# A nanobody against a TetR family regulator: recognition across helices and a loop

A protein surface that mixes hydrocarbon with charge poses a double problem. A binder gains by covering the nonpolar side chains, but it must also accommodate the polar groups among them, which are costly to take out of water. The target here, a TetR family transcriptional regulator from Actinomycetes, offered such a surface on its helices and an adjoining loop. The binder was a nanobody.

Target sequence: MTKSDRTTTGDRTATRDKERTRRAILDAAEAVFTERGANVALADIAVAAGVTKSGLMHHFPHREALVNGVAEHILTRLHEEVRAQIDLSENRPGKFTRAYIRAFTGDSEYVKRVLAPTSLITTLGTSPEREALYERDARILADAFAADGLPHTRVLLIRYATEGLAVAAASPYLSDEDLETARAELLAMTEVE

Starting nanobody: QVQLVESGGGLVQAGGSLRLSCAASGYTSSLASMGWFRQAPGKEREGVAAMLLSDGSTLYADSVKGRFTISRDKGKNTVYLQMDSLKPEDTATYYCAAGSHIYFFLGPDHWGQGTQVTVSS

This is the structural model for those sequences.
């Protein structure tokens, strides 16, 4: 162990620890809100995150800031799921749309939980900040589908069928076999002749 | 406007390594993603690696996964592509690209001039 490396490593570690702490708070808050509702005391969330209440308040000064952060965190995690399904080497229309189908009709426990009828995102309620957040997210998705090189009407059908299947898969009304059949058909619809 | 300048290309033996750099300048605060494309002669351009600038998360083409690493110097607006275990099939012109959209491959707004990587047997 040498003293010469400690200062530079410590600065980078502290910055990464701060970012990791913010993410840990949001992960914990999302889990606690899902289980117990959004009215849980901030101190309980701090305990769940492994931080002090003052440490939590450094990142999120008020409950509404934390609620807004959790809403944004859910959307970020959904985008992480979609990005994980992208095949960068593809050079044909439908690259994004296929990734979207795979992410939303696949085996992700996170996607299933978020889209369940009693999902946290539907129970957080509205505010001007959350409305603006959802509008920005809608533009991100609209731009991605529009740039994907498939005919607009086809994309509309595929997108909303995919979202409907994802919701239904979180319920007993859709069998795994029917989900797989529908997923295969949606993927086939993304291929050009 | 944003300018991207690549460097680090060259000739290397199979199994060797190269490190590409891309320095971004200008109005870089609008960028959401940066990454690398490549194009071999007679082939279509393909995505190689991408990074989301907000959280540093990465994505790789299957053909380079495990061999290539995208990274950045957050303070310098510079991204790097470390290319290890190079194969003749990696021979291409490599382009740095950047965009304002988190789905990088859908249409980068800015392109570098390209740097040649040649891997000999």

All structures were computed, and every verdict on binding came from assessing those modelled interfaces, with nothing measured. Residues are numbered sequentially along each chain, without an antibody numbering scheme. Each variant carried one substitution in the nanobody and was compared with the current lead, the best design up to that point.

In the starting model, the nanobody's CDR3 lay against a largely nonpolar patch that included target V82, I86, F96, I140 and A144, with H79 and R83 alongside. CDR2 and the framework met the target loop running from I86 to N91.

## The aromatic residues of CDR3

Consider first Y103Q, which was predicted to hurt binding severely. The nanobody's Y103 had formed a hydrogen bond to target H79 and rested against H79, V82, R83, I86 and F96. With glutamine, the complex could not be modelled reliably. Glutamine can form hydrogen bonds but has no broad aromatic face, which suggested that polarity alone was insufficient here.

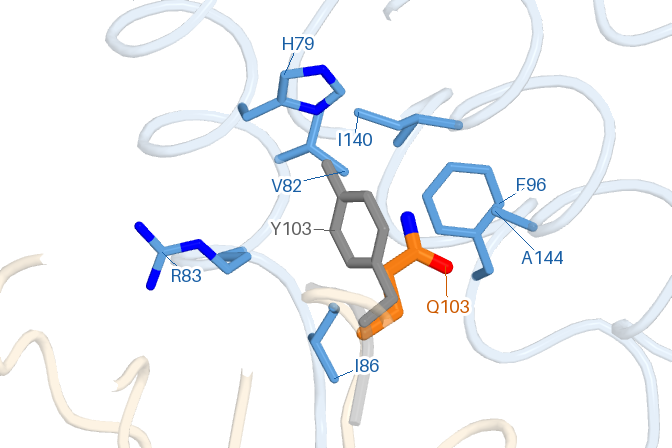
Y103Q laid onto the earlier pose near target H79, V82 and F96, with the old side chain in gray, the new one in orange and target residues in blue. These views use one predicted model apiece and draw its polar contacts as dashes; the text follows the consensus of the predictions, so the two can differ.

Y103A amounted to a large predicted setback. Alanine reduced the side chain to a methyl group, with neither the ring that had met V82, I86 and F96 nor a group to bond with H79. No dependable binding arrangement emerged, plausibly because so much of the patch would have been left uncovered.

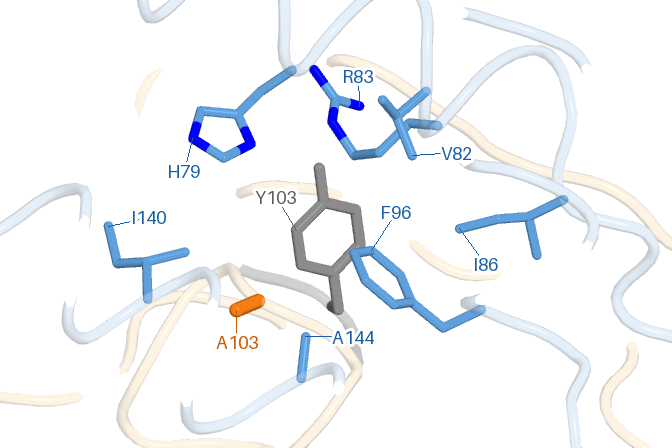
Y103A laid onto the earlier pose among target H79, V82, I86 and F96.

The binder bearing F105I fell far short of the current lead in the predictions. F105, also in CDR3, had touched target I86, L88, K95 and F96, bridging the loop and a helix. The isoleucine variant gave no trustworthy model. Since both residues are hydrophobic, the likely difference was the reach and flat shape of the phenyl ring.

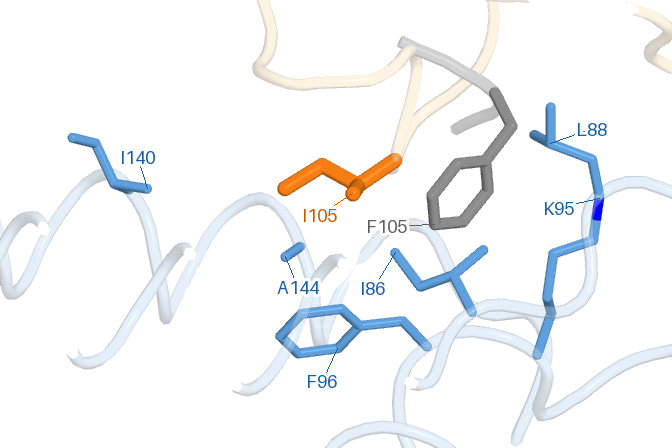
F105I laid onto the earlier pose beside target I86, L88, K95 and F96.

With Y103V, the nanobody was expected to bind much less readily. Its placement on the target was again uncertain. Valine suits nonpolar surroundings, but a short, branched side chain probably could not span the distance from H79 to F96 as tyrosine had, and it offered no hydrogen bond.

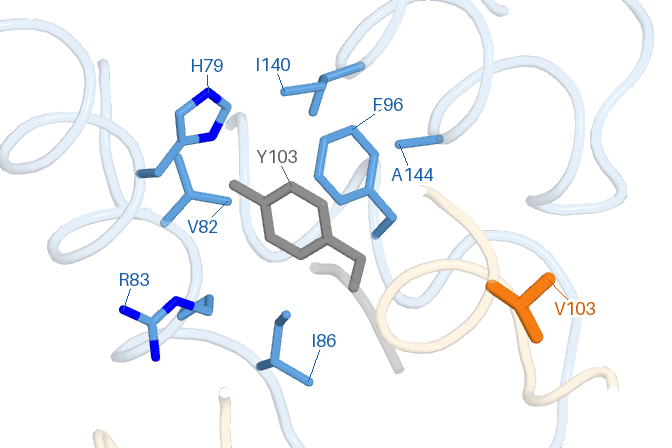
Y103V laid onto the earlier pose near target H79, R83, I86 and F96.

## CDR2 and the target loop

Next came L59V, which left predicted binding about the same. In CDR2, L59 had rested on target I86 and L88. The shorter valine kept only L88, while framework residue E46 gained a contact with target S89. The position apparently tolerated a smaller hydrocarbon, but with no clear advantage the substitution was not kept.

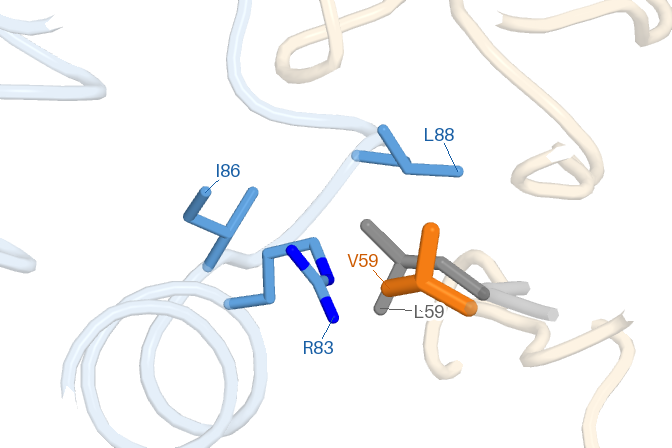
L59V beside target R83, I86 and L88.

## CDR3 and the helix bearing A144

The verdict on L106I was a predicted improvement. L106 in CDR3 had contacted target F96 and A144, and isoleucine preserved these while also reaching A147. The two residues are isomers, so the gain probably came from shape: moving the branch toward the backbone seemed to fit the small alanines of this helix better. The variant became the current lead.

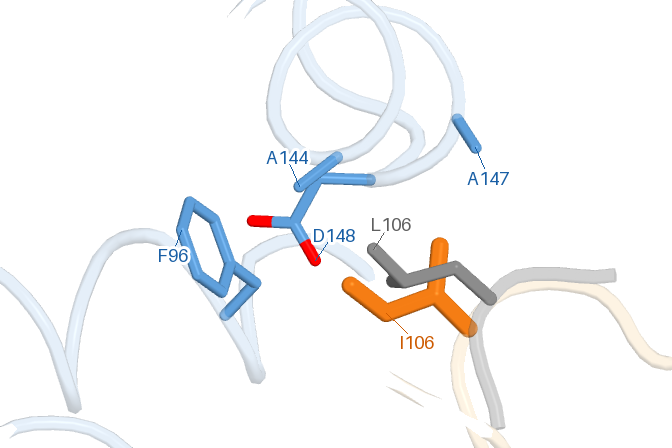
L106I with target F96, A144, A147 and D148.

The binder bearing G107K outperformed that lead in the predictions. G107 in CDR3 had made no consistent contact with the target, and lysine only grazed A147. Elsewhere, framework D62 no longer sat close to target D87, while F105 lost its contact with target K95. Separating two negative charges may have helped, but the contacts did not clearly explain the gain. G107K was carried forward with L106I.

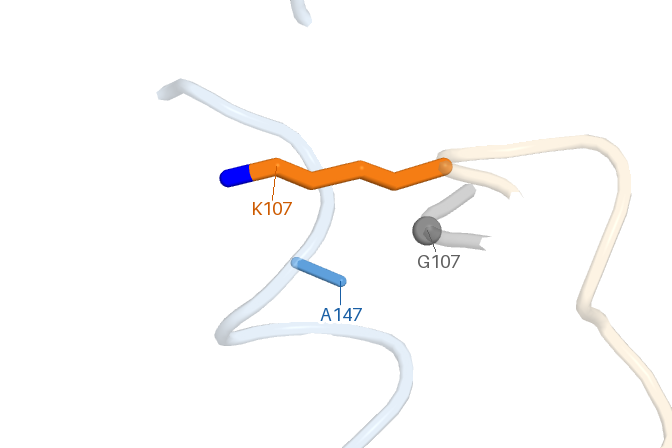
G107K near target A147.

## CDR3 between H79 and I140

Given Y103N, the new lead was predicted to bind far less readily. In that lead, Y103 had its earlier contacts and also touched target I140 and A144, so it linked several helices. Asparagine yielded no reliable model of the complex. Its small, polar amide was presumably a poor replacement for a ring in so much hydrocarbon.

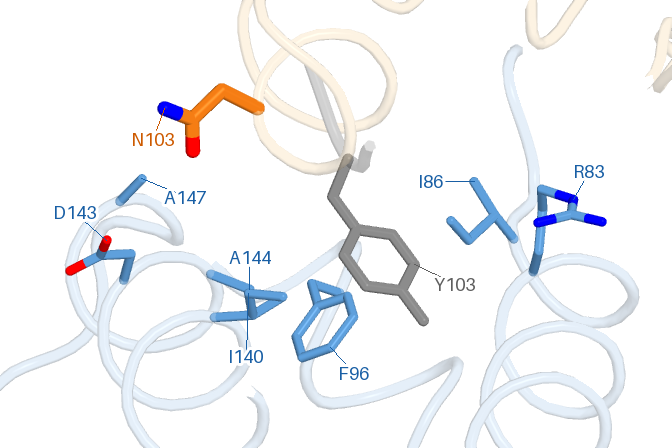
Y103N with target R83, I86, F96, I140 and A144.

Turning to H101I, the calculations indicated serious harm to binding. H101 in CDR3 had formed a hydrogen bond to the backbone of target I140 and leaned against A144. Isoleucine, whose side chain cannot make such a bond, lay instead against H79, E80 and R83 as the nanobody shifted on the target. Nanobody I102 lost its contact with I140, and E46 its contact with S89. The histidine may therefore have helped to hold the whole binder in register.

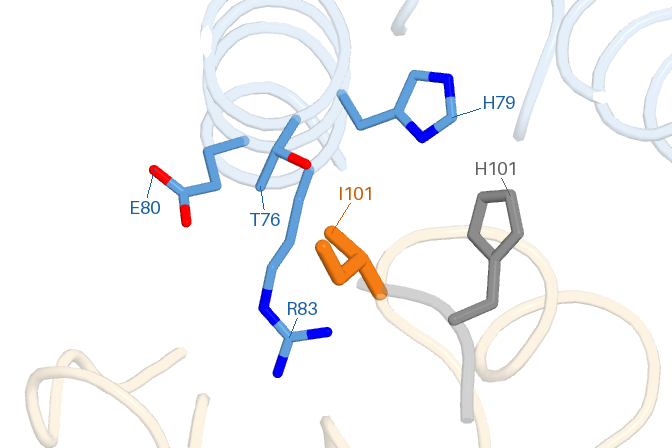
H101I near target T76, H79, E80 and R83, with the old binder laid onto the new pose.

Y103H came out as a major predicted setback. Histidine kept the hydrogen bond to target H79 and still touched R83 and F96, but it gave up the packing against H79, V82, I86, I140 and A144. An aromatic ring and a hydrogen bond were thus not enough in themselves. The size and nonpolar area of tyrosine appeared to matter as well.

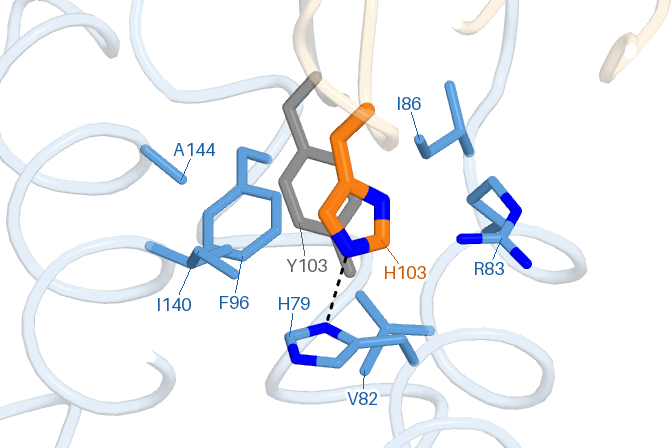
Y103H among target H79, V82, R83, F96 and I140.

The binder bearing Y103Q, this time alongside L106I and G107K, performed far below the current lead by prediction. As before, no credible arrangement replaced the tyrosine's hydrogen bond and broad packing. The gains at neighbouring CDR3 positions evidently could not compensate for the missing ring.

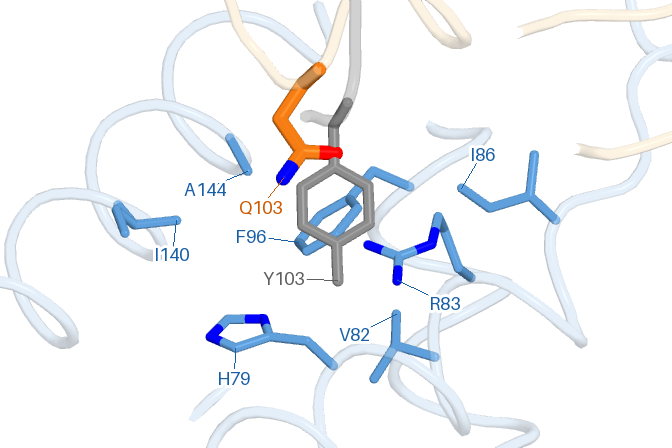
Y103Q in the current lead, with target H79, V82, F96, I140 and A144.

## Around target R83 and I86

With L52R in CDR2, the nanobody was expected to bind much less readily. L52 had only brushed target R83, and arginine placed a positive charge close to that positive side chain. Repulsion was the likely cause, a reminder that a position with little contact can still be sensitive to charge.

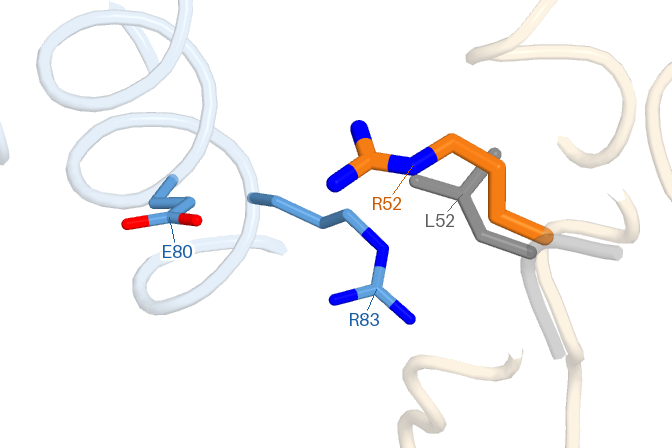
L52R near target E80 and R83.

Back in CDR3, Y103M was predicted to damage binding greatly. Of the tyrosine's partners, which had included H79, V82, R83, I86, F96 and I140, methionine retained only A144, and the hydrogen bond was gone. A long, flexible, nonpolar chain seemed unable to stand in for a rigid ring with a polar tip.

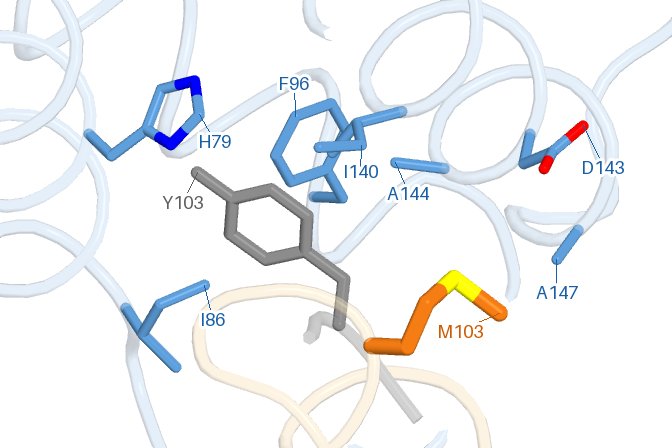
Y103M with target H79, I86, F96, I140 and A144.

The result for L59R was a predicted setback. Arginine formed hydrogen bonds to the backbone of target R83, A84 and I86 and lay against A84 and L88, but it lost leucine's packing against I86. Valine had lost that same contact without penalty, so the loss alone was an unlikely explanation. More plausibly, the new bonds did not repay the cost of drawing a bulky, charged group out of water.

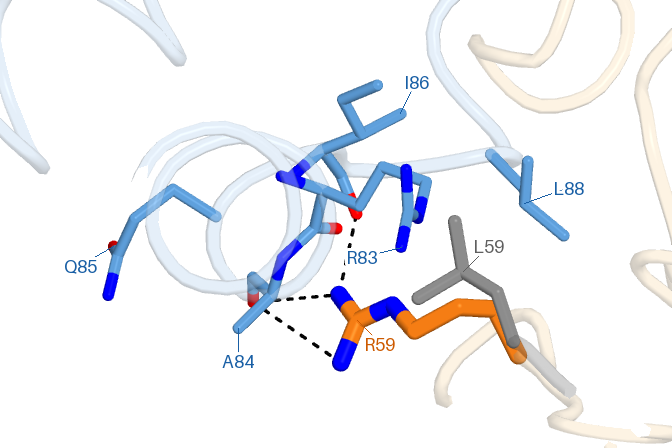
L59R beside target R83, A84, I86 and L88.

## CDR1

The binder bearing S33G surpassed the current lead in predicted binding. Neither serine nor glycine at this CDR1 position made a lasting contact with the target, and the change noted elsewhere was that Y103 no longer rested on target R83. The contacts did not explain the improvement, although glycine may have given the nearby loops room to settle. The substitution was kept.

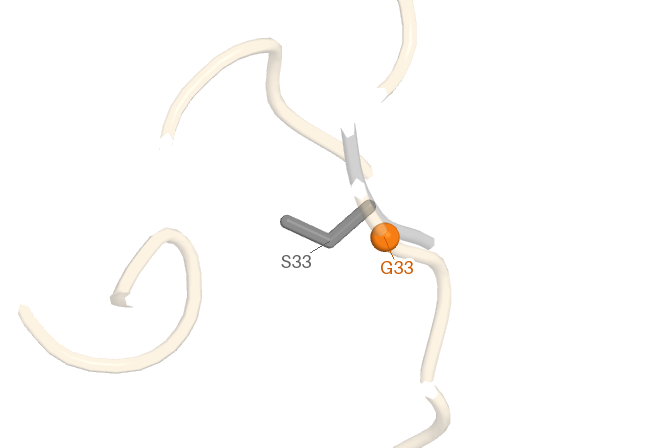
S33G, with no target residue close enough to be drawn.

## What this surface asks of a binder

The best design combined S33G, L106I and G107K. It was predicted to bind far better than the starting nanobody, and its interface was modelled with confidence.

Final nanobody: QVQLVESGGGLVQAGGSLRLSCAASGYTSSLAGMGWFRQAPGKEREGVAAMLLSDGSTLYADSVKGRFTISRDKGKNTVYLQMDSLKPEDTATYYCAAGSHIYFFIKPDHWGQGTQVTVSS

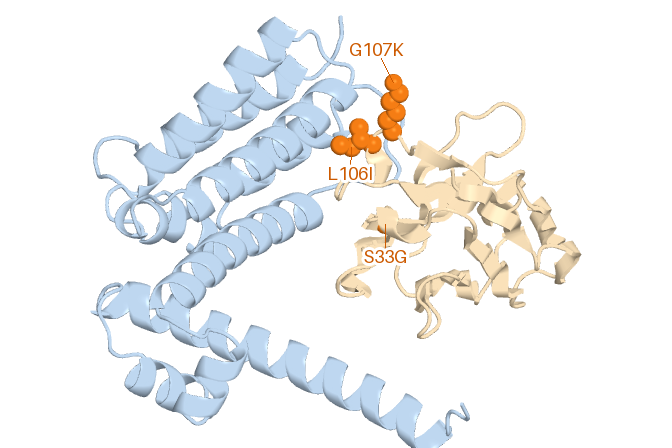
The final complex, with the target in pale blue, the nanobody in pale orange and the side chains that differ from the start as orange spheres.

The predictions favored an interface carried by CDR3. At its centre was nanobody Y103, hydrogen-bonded to target H79 and spread over V82, F96, I140 and A144. Every replacement tried fared far worse, although phenylalanine and tryptophan were not among them. Position 105 preferred phenylalanine to isoleucine against target I86 and L88, and position 101 preferred histidine, which could bond to the backbone of target I140. Position 106 did better with isoleucine than with leucine against target F96, A144 and A147.

At the edges, the models favored a modest hydrocarbon, leucine or valine, at nanobody position 59 beside target L88, a residue whose backbone also bonded to that of framework G47. Glycine at 33 and lysine at 107 were favored for reasons that remained uncertain. The predictions argued against giving up the CDR3 rings and against arginine at 52, next to target R83, or at 59, where added hydrogen bonds came with weaker modelled binding.